Researcher: The target is ribose-5-phosphate isomerase A from unclassified Actinomycetota: MTRDEQKRAVARAALAYLEPGGVVGVGTGSTAAFFIEELAAHPELAAAAVPSSEATAAALYKAGIRVAGLDEAPAPAVYVDGADAVDPGLRLIKGAGGALVREKIVATASRLFVCIVDASKLSDRLDGPTGDHPGGAPVPLAVVPLAVPLVSRQVRDLGGTVALRAGYRSDDGLAILDVSGLALDDPERMEATLALLPGVVESGIFARRRADVALVGSEGGLRTLTAPA

The starting minibinder is: GVEAYYNDEGYLIIKFFDKDGNLKPTGEFAPGDTVYSQDKKLKITIEEDYIEDISNYDELSPEQQEIVDKVKEALEKKLQ

Folding the sequences together gives this model.
């Protein structure tokens, strides 16, 4: 299977985790886009979807899938999303598309988090190589614009280097800094450290809320991984 | 619009303005840091004494070309 075929295969497999007539939280990115297509072909499997971004909301609308918010559906049965990196404990790096704030909100609200990835996203450590990032996937930070210079200096003090998305504001009006070179031997500690920096709204480290299930596509087929107890 | 200059601490400052003149998030860059566009066509890694040639410069939007031009201008002023 090609990478796109792998993404579609894991997206299709994720349909088995939906509660028919229930509410599904839906991620952002190319693998999530395949999930929206697969869900649209089986409209009986969800009464509504909670999007993780304006882009996902628009895609759901275009596919004829009813969009709900967390006010209507405060605890979606399942959240389905891709990742930029996945470790053996199903901790993640997410947010390359800039949607990390809402992704973490919807994932945290949801009863089950099913991560759908191709095998190129697997790494022994979150700071280790992936297929798309031989030097490790960068950690995105969603930052209040005023704080970008301050956060940049603090990230450098932690050993990171920053990449700024020029002139960009997220759906929530935030700047995105992609940080490379952070040590992630203790991802929960780094997630907490970044969350305490003034002006950081959220990071792309999903260690405190990790995936419960990962559906992994490879050339040879599908694997299902479950988080340790 | 775009403004770029080195501050007194030696960091590169890049300010971004929309077409109405409203300020967008300002960046502060040390050597090794990067500025890039959402569409990924522009990527500049900040170096102490040079900027990489931008091989796709002619494919960049006018706004993206301005970022390249202003960063090069700021570096040239710093180095003279």
């Amino acid at each position: 299977m090609t990478r796109d075929e792998q993404k579609r295969a894991v997206a299709r497999a994720a349909l088995a985790y939906l509660e028919p007539g229930g509410v599904v939280g839906v991620g952002t990115g190319s693998t999530a886009a395949f999930f929206i297509e697969e869900l649209a072909a089986h409209p009986e499997l969800a009464a509504a979807a909670v999007p993780s971004s304006e882009a996902t909301a628009a895609a759901l609308y275009k596919a004829g899938i009813r969009v709900a918010g967390l006010d209507e559906a405060p605890a979606p049965a399942v959240y389905v999303d891709g990742a930029d990196a996945v470790d053996p404990g199903l901790r993640l790096i997410k947010g390359a598309g800039g949607a990390l704030v809402r992704e973490k909100i919807v994932a945290t609200a949801s009863r089950l988090f099913v991560c759908i990835v191709d095998a190129s996203k697997l790494s022994d450590r979150l700071d280790g190589p992936t297929g798309d990032h031989p030097g490790g996937a960068p950690v995105p930070l969603a930052v209040v614009p005023l704080a970008v210079p301050l956060v940049s200096r603090q990230v450098r003090d932690l050993g990171g280097t920053v990449a700024l998305r020029a002139g960009y504001r997220s759906d929530d009006g935030l700047a995105i800094l992609d940080v490379s070179g952070l040590a992630l031997d203790d991802p929960e500690r780094m997630e907490a450290t970044l969350a305490l920096l003034p002006g950081v709204v959220e990071s792309g480290i999903f260690a405190r809320r990790r995936a419960d299930v990962a559906l992994v596509g490879s050339e040879g087929g599908l694997r299902t991984l479950t988080a340790p107890a | 619009g775009v403004e770029a200059y080195y501050n007194d601490e030696g960091y590169l400052i890049i300010k971004f303005f929309d077409k109405d003149g409203n300020l967008k998030p300002t960046g502060e860059f040390a050597p090794g840091d990067t500025v890039y566009s959402q569409d990924k066509k522009l990527k500049i890694t900040i170096e102490e004494d040079y900027i990489e040639d931008i091989s796709n410069y002619d494919e960049l939007s006018p706004e993206q070309q301005e970022i390249v031009d202003k960063v090069k201008e700021a570096l040239e002023k710093k180095l003279q």

All structures and binding effects here are computed estimates that experiments would have to confirm.

Binder Phe16, in strand 2, rests against target Ala166 and Gly167. How would F16R change engagement with the target?

Modeller: It is predicted to weaken engagement greatly. No reliable bound arrangement emerges, so the arginine's contacts are unknown. A long, charged side chain probably suits this small, uncharged patch poorly.

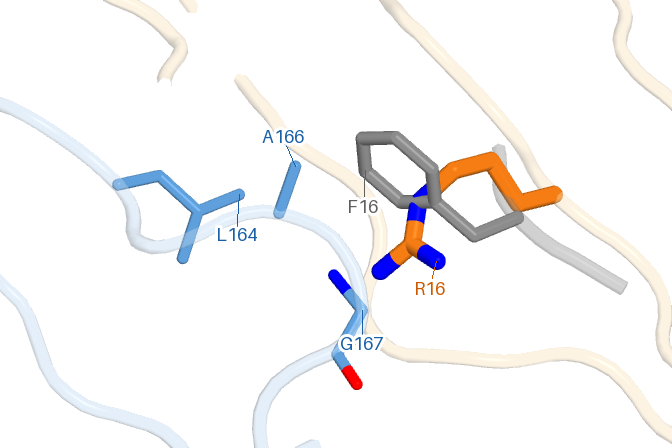
F16R beside target Leu164, Ala166 and Gly167, with the old side chain gray, the new one orange and target residues blue. Throughout, dashed lines are the polar contacts of just the one model drawn; a bond that most other predictions lack is treated as absent in the text.

Researcher: Binder Gly27, in strand 3, only grazes target Val148 and Leu164. Is G27W expected to enhance or reduce affinity?

Modeller: It is expected to reduce affinity sharply. The candidate cannot be placed on the target with confidence. There may be too little room for a bulky ring where glycine sits.

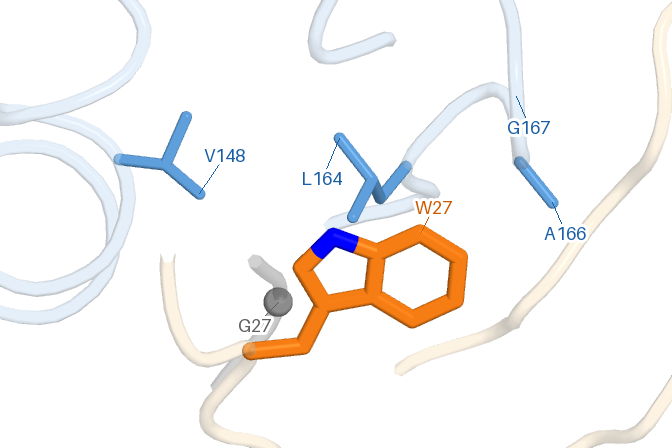
G27W with target Val148, Leu164, Ala166 and Gly167.

Researcher: Binder Glu28, in strand 3, lies against target Pro149 and Arg153, forms salt bridges with Arg153 and Arg156, and hydrogen-bonds to Arg156 through its backbone. Does E28D give better affinity than the incumbent, our best design so far?

Modeller: No, its predicted affinity is far poorer. Aspartate keeps the salt bridges, backbone bond and Pro149 contact, but stops packing against target Arg153, while binder Tyr11 loses target Arg156. The shorter reach may matter even with the charge preserved.

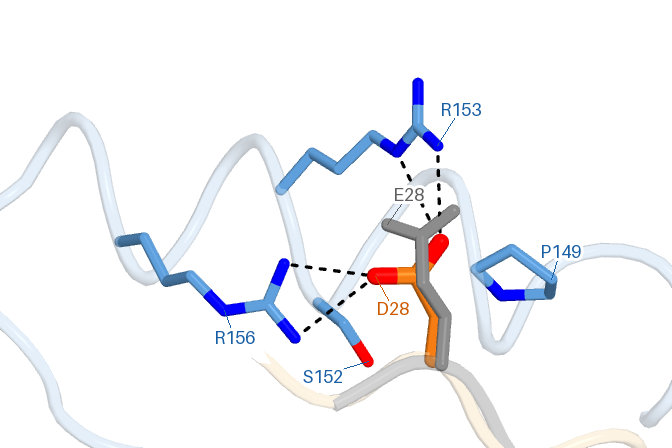
E28D with target Pro149, Ser152, Arg153 and Arg156.

Researcher: Say what E28Q, replacing that same partner of target Arg153 and Arg156, does to the interaction.

Modeller: It loosens the modelled interaction severely, leaving no trustworthy pose. Glutamine has glutamate's length without its charge, which suggests that length alone is insufficient.

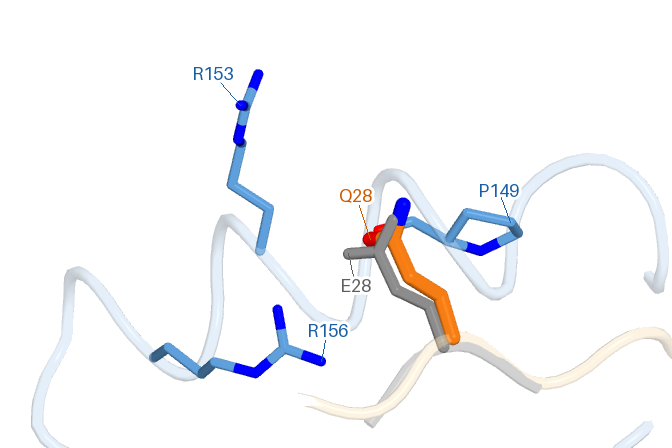
E28Q with target Pro149, Arg153 and Arg156.

Researcher: Glu9, in a binder loop, forms a salt bridge with target Arg153. How would E9Q change engagement?

Modeller: It weakens predicted engagement. Gln9 finds no lasting contact, and binder Tyr11 and Lys24 lose their packing against target Arg156 and Gly167, respectively. The missing charge pair is the likely cause.

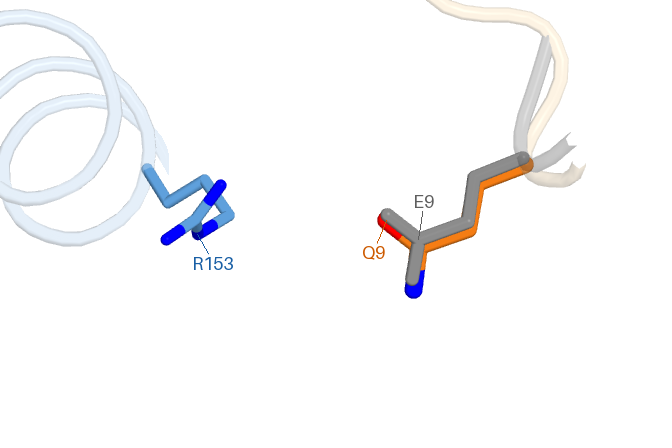
E9Q with target Arg153.

Researcher: Back at binder Phe16, over target Ala166 and Gly167, is F16Q expected to enhance or reduce affinity?

Modeller: It is expected to reduce it. Glutamine only brushes those residues, and the same Tyr11 and Lys24 packing disappears from the binder. A flexible amide seems a poor substitute for the ring's broad nonpolar face.

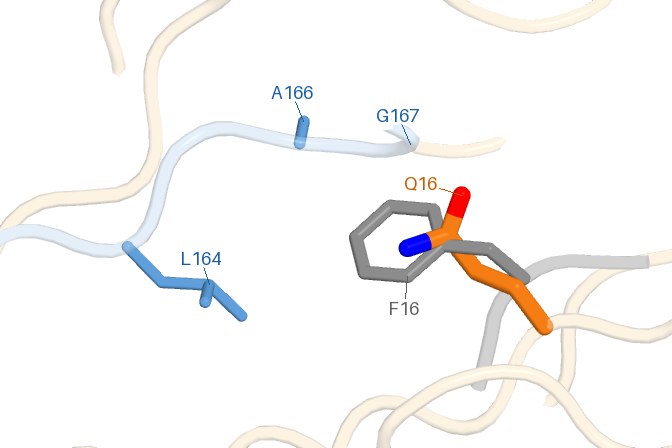
F16Q with target Leu164, Ala166 and Gly167.

Researcher: F16S swaps that ring on target Ala166 and Gly167 for a small polar group. Does it give better affinity than the incumbent?

Modeller: No, computed affinity is poorer. Serine has no consistent target contact, and binder Tyr11 and Lys24 again lose that packing. It is probably too short to cover the patch.

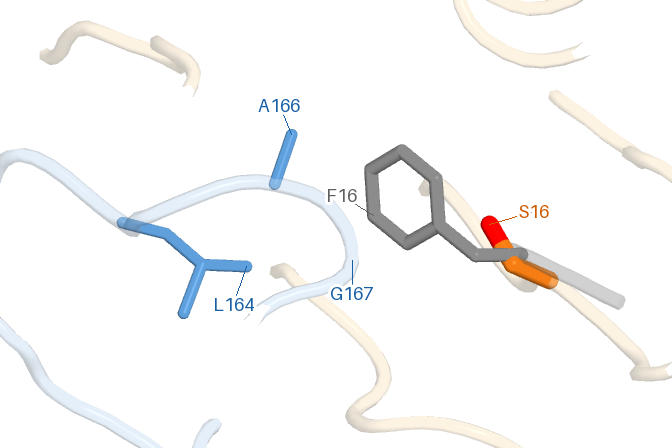
F16S with target Leu164, Ala166 and Gly167.

Researcher: E9R reverses the charge of the binder residue paired with target Arg153. What does it do to the interaction?

Modeller: It is predicted to loosen it. Arg9 puts a positive charge near target Arg153, so repulsion plausibly replaces attraction. Binder Tyr11 also comes off target Arg153 and Arg156, and binder Pro25 off target Arg169.

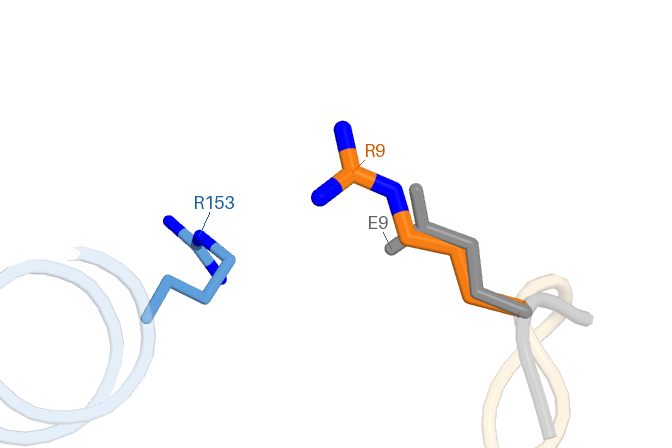
E9R with target Arg153.

Researcher: Ala30, in a binder loop, touches target Arg156. How would A30D change engagement?

Modeller: It greatly weakens modelled engagement, with no dependable pose to explain why. An acid beside an arginine sounds attractive, but binder Glu28 and Asp33 already pair with this one, and another carboxylate might crowd or repel them.

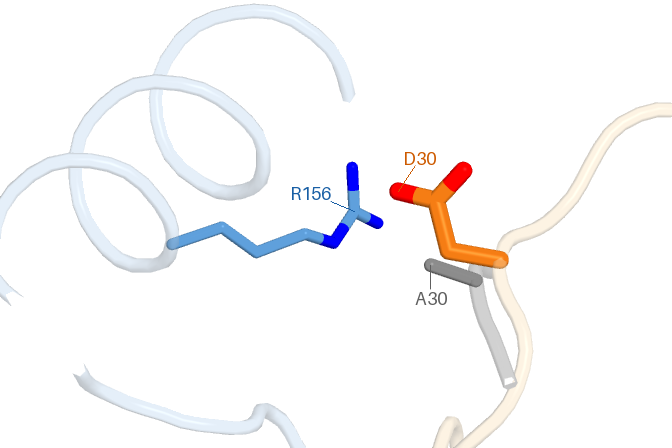
A30D laid onto the earlier design's pose, with target Arg156.

Researcher: Binder Asp33, in strand 4, forms a salt bridge with target Arg156, touches Val162 and hydrogen-bonds to that valine's backbone. Is D33F expected to enhance or reduce affinity?

Modeller: A large reduction is expected, and the binder's placement becomes uncertain. Phenylalanine's side chain can supply neither the charge nor the hydrogen bond, which probably accounts for the loss.

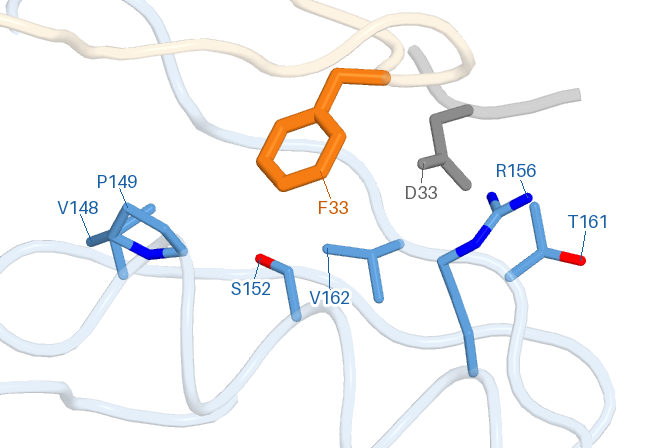
D33F with target residues including Ser152, Arg156, Thr161 and Val162.

Researcher: Binder Lys24, in strand 3, lies against target Gly167 and hydrogen-bonds to its backbone. Does K24R give better affinity than the incumbent?

Modeller: No, predicted affinity is about equal, so the starting design stays. Arginine keeps the Gly167 contacts but sits near the like charge of target Arg169. Binder Tyr11 loses target Arg156, and binder Pro25 loses target Arg169. One positive side chain seems to serve about as well as the other.

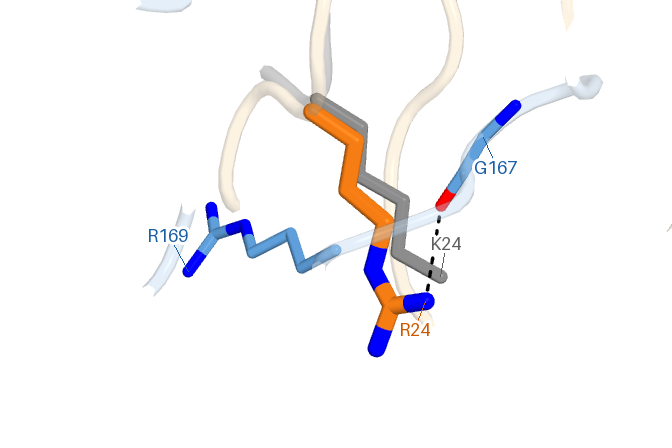
K24R with target Gly167 and Arg169.

Researcher: Binder Phe29, in strand 3, leans on target Leu164. Say what F29H does to the interaction.

Modeller: It loosens the predicted interaction drastically, and no convincing complex forms in the model. Histidine is smaller and more polar, so the leucine may need a hydrophobic partner more than just a ring.

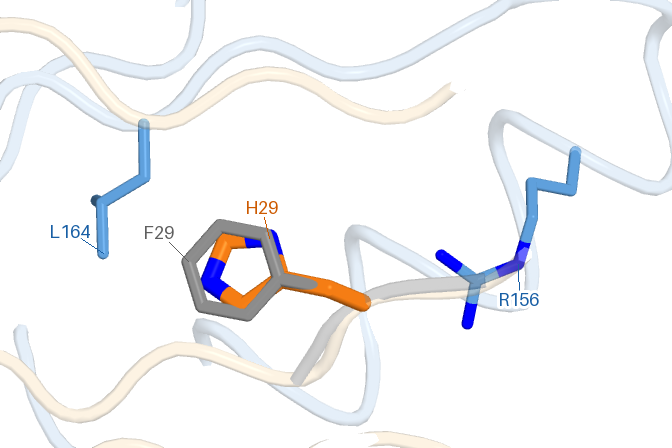
F29H with target Arg156 and Leu164.

Researcher: K24E puts an acid in place of the binder lysine that bonds to target Gly167. How would it change engagement?

Modeller: It strengthens predicted engagement, and this candidate becomes the incumbent. Glu24 trades the Gly167 contacts for a salt bridge with target Arg169. Binder Phe16 gains target Leu164 and loses Gly167, binder Pro25 gains target Val148, and binder Tyr11 loses target Arg156. Complementing Arg169, which neither lysine nor arginine can do, is the likely benefit.

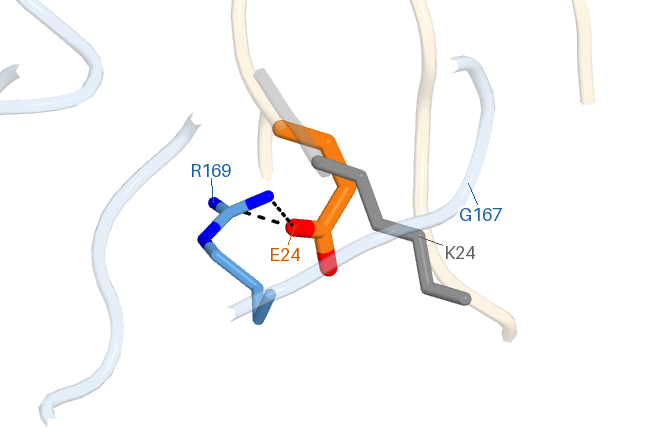
K24E with target Gly167 and Arg169.

Researcher: With K24E carried forward, E9W replaces the binder's loop glutamate that pairs with target Arg153. Is it expected to enhance or reduce affinity?

Modeller: It is expected to reduce affinity. Tryptophan makes no stable target contact, binder Tyr11 loses target Arg153, and binder Pro25 loses target Val148. Binder Gln38 gains a hydrogen bond to the backbone of target Gly97, apparently too little to offset the lost salt bridge.

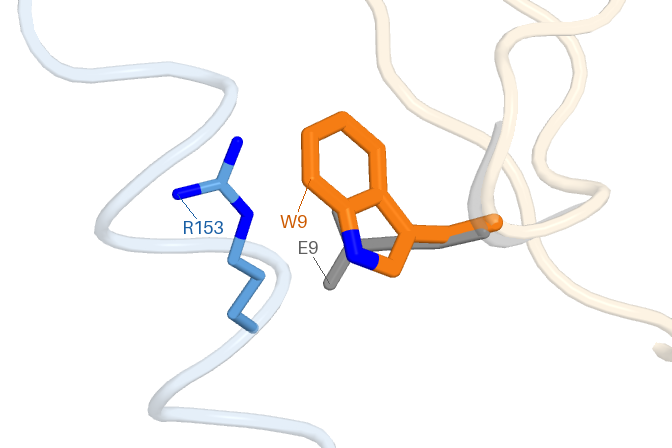
E9W with target Arg153.

Researcher: Binder Thr34, in strand 4, makes backbone-to-backbone hydrogen bonds with target Val162 and Leu164 and touches Ala163. Does T34M give better affinity than the incumbent?

Modeller: No, computed affinity is about equal, and threonine stays. Methionine preserves all those contacts, presumably because strand pairing depends mainly on the backbone. Elsewhere, binder Thr26 gains target Pro149, while binder Pro25 loses target Val148 and Ala175.

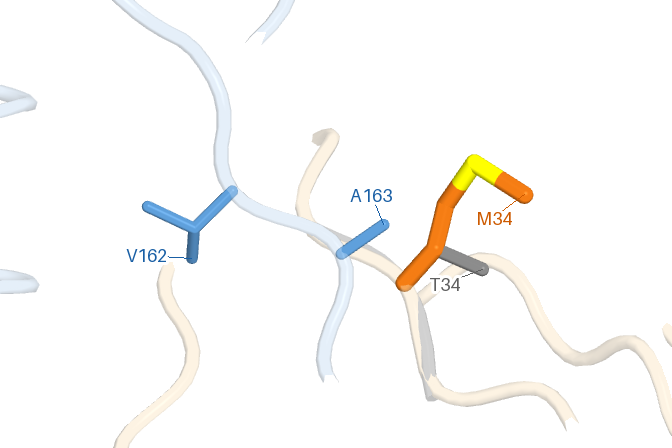
T34M with target Val162 and Ala163.

Researcher: Binder Glu28 still contacts target Pro149, Arg153 and Arg156. What does E28D do to the interaction now that K24E is present?

Modeller: It loosens the modelled interaction. This time aspartate retains every kind of contact glutamate makes, although binder Phe16 loses target Ala166. The local contacts do not explain the result; the shorter side chain may make them with less favorable geometry.

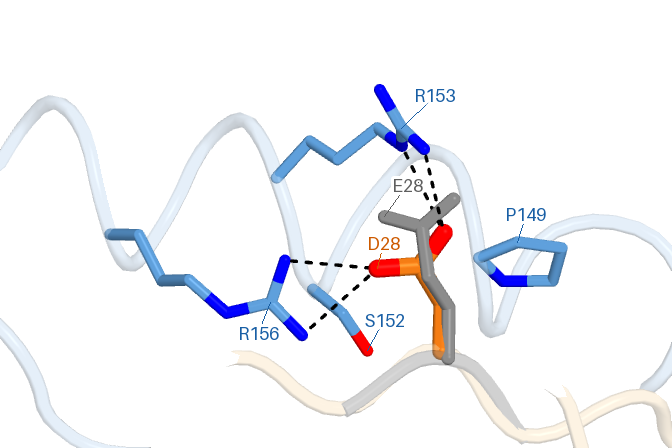
E28D with target Pro149, Ser152, Arg153 and Arg156.

Researcher: How would E28R, at that same binder position bridging target Arg153 and Arg156, change engagement?

Modeller: It is predicted to weaken engagement greatly, with no well-defined bound position. An arginine facing these target arginines would probably be repelled.

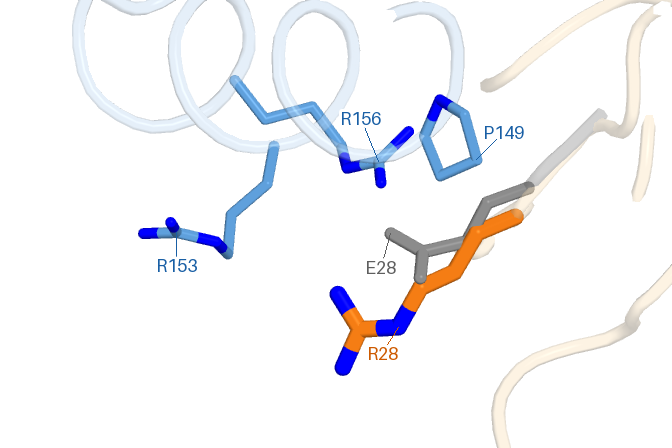
E28R with target Pro149, Arg153 and Arg156.

Researcher: Binder Pro25, in strand 3, sits against target Pro145, Val148 and Ala175. Is P25L expected to enhance or reduce affinity?

Modeller: It is expected to enhance affinity, and the change is kept. Leucine holds those contacts and also reaches target Leu164, so it probably fills this hydrophobic patch more fully. Binder Thr26 gains target Pro149. Binder Glu24 exchanges its salt bridge with target Arg169 for a hydrogen bond from its own backbone to that residue.

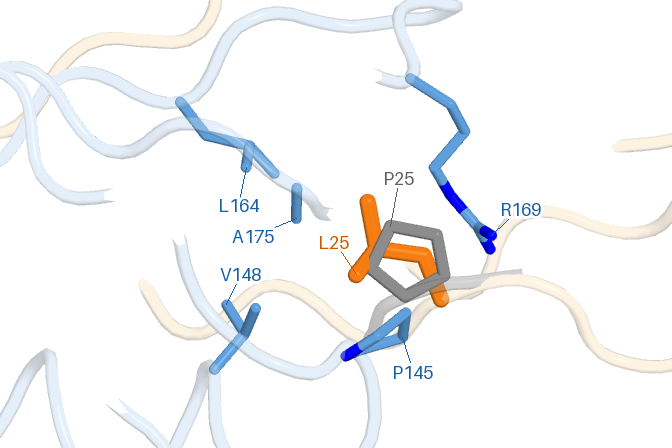
P25L with target Pro145, Val148, Leu164, Arg169 and Ala175.

Researcher: Which design is best overall?

Modeller: The one carrying K24E and P25L. It is predicted to bind far better than the start, with a confidently modelled interface: GVEAYYNDEGYLIIKFFDKDGNLELTGEFAPGDTVYSQDKKLKITIEEDYIEDISNYDELSPEQQEIVDKVKEALEKKLQ

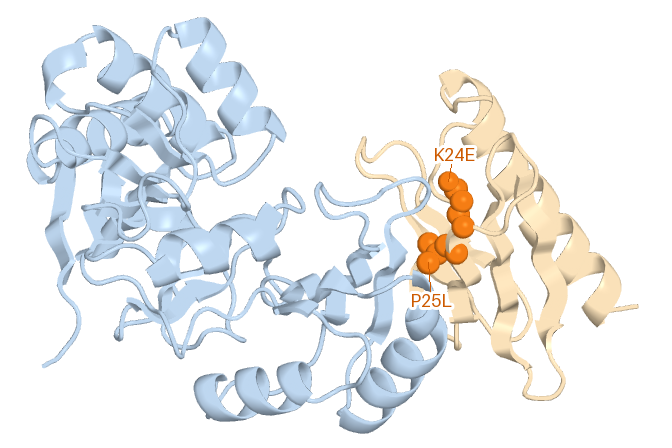
The whole final complex, with the target pale blue, the binder pale orange and the side chains changed by K24E and P25L as orange spheres.

Researcher: What does this target want from a binder?

Modeller: The predictions favor acids facing target Arg153 and Arg156, namely binder Glu9, Glu28 and Asp33. At binder position 28, both charge and length appear to count. Glutamate is also preferred at binder position 24, near target Arg169, though its salt bridge does not persist in the final model.

They also favor hydrophobic cover around target Leu164, supplied by binder Phe16, Leu25 and Phe29, with Leu25 extending over target Pro145, Val148 and Ala175. Alongside, binder Thr34 and Tyr36 pair through their backbones with the target stretch from Val162 to Ala166. Binder position 34 tolerates methionine, while the side-chain preference at 36 is untested.

On the binder, the predictions argue against removing or reversing the charges facing target Arg153 and Arg156, shortening Glu28, putting polar residues at 16 or 29, replacing Gly27 with something as bulky as tryptophan, or adding aspartate at 30 simply because an arginine is nearby.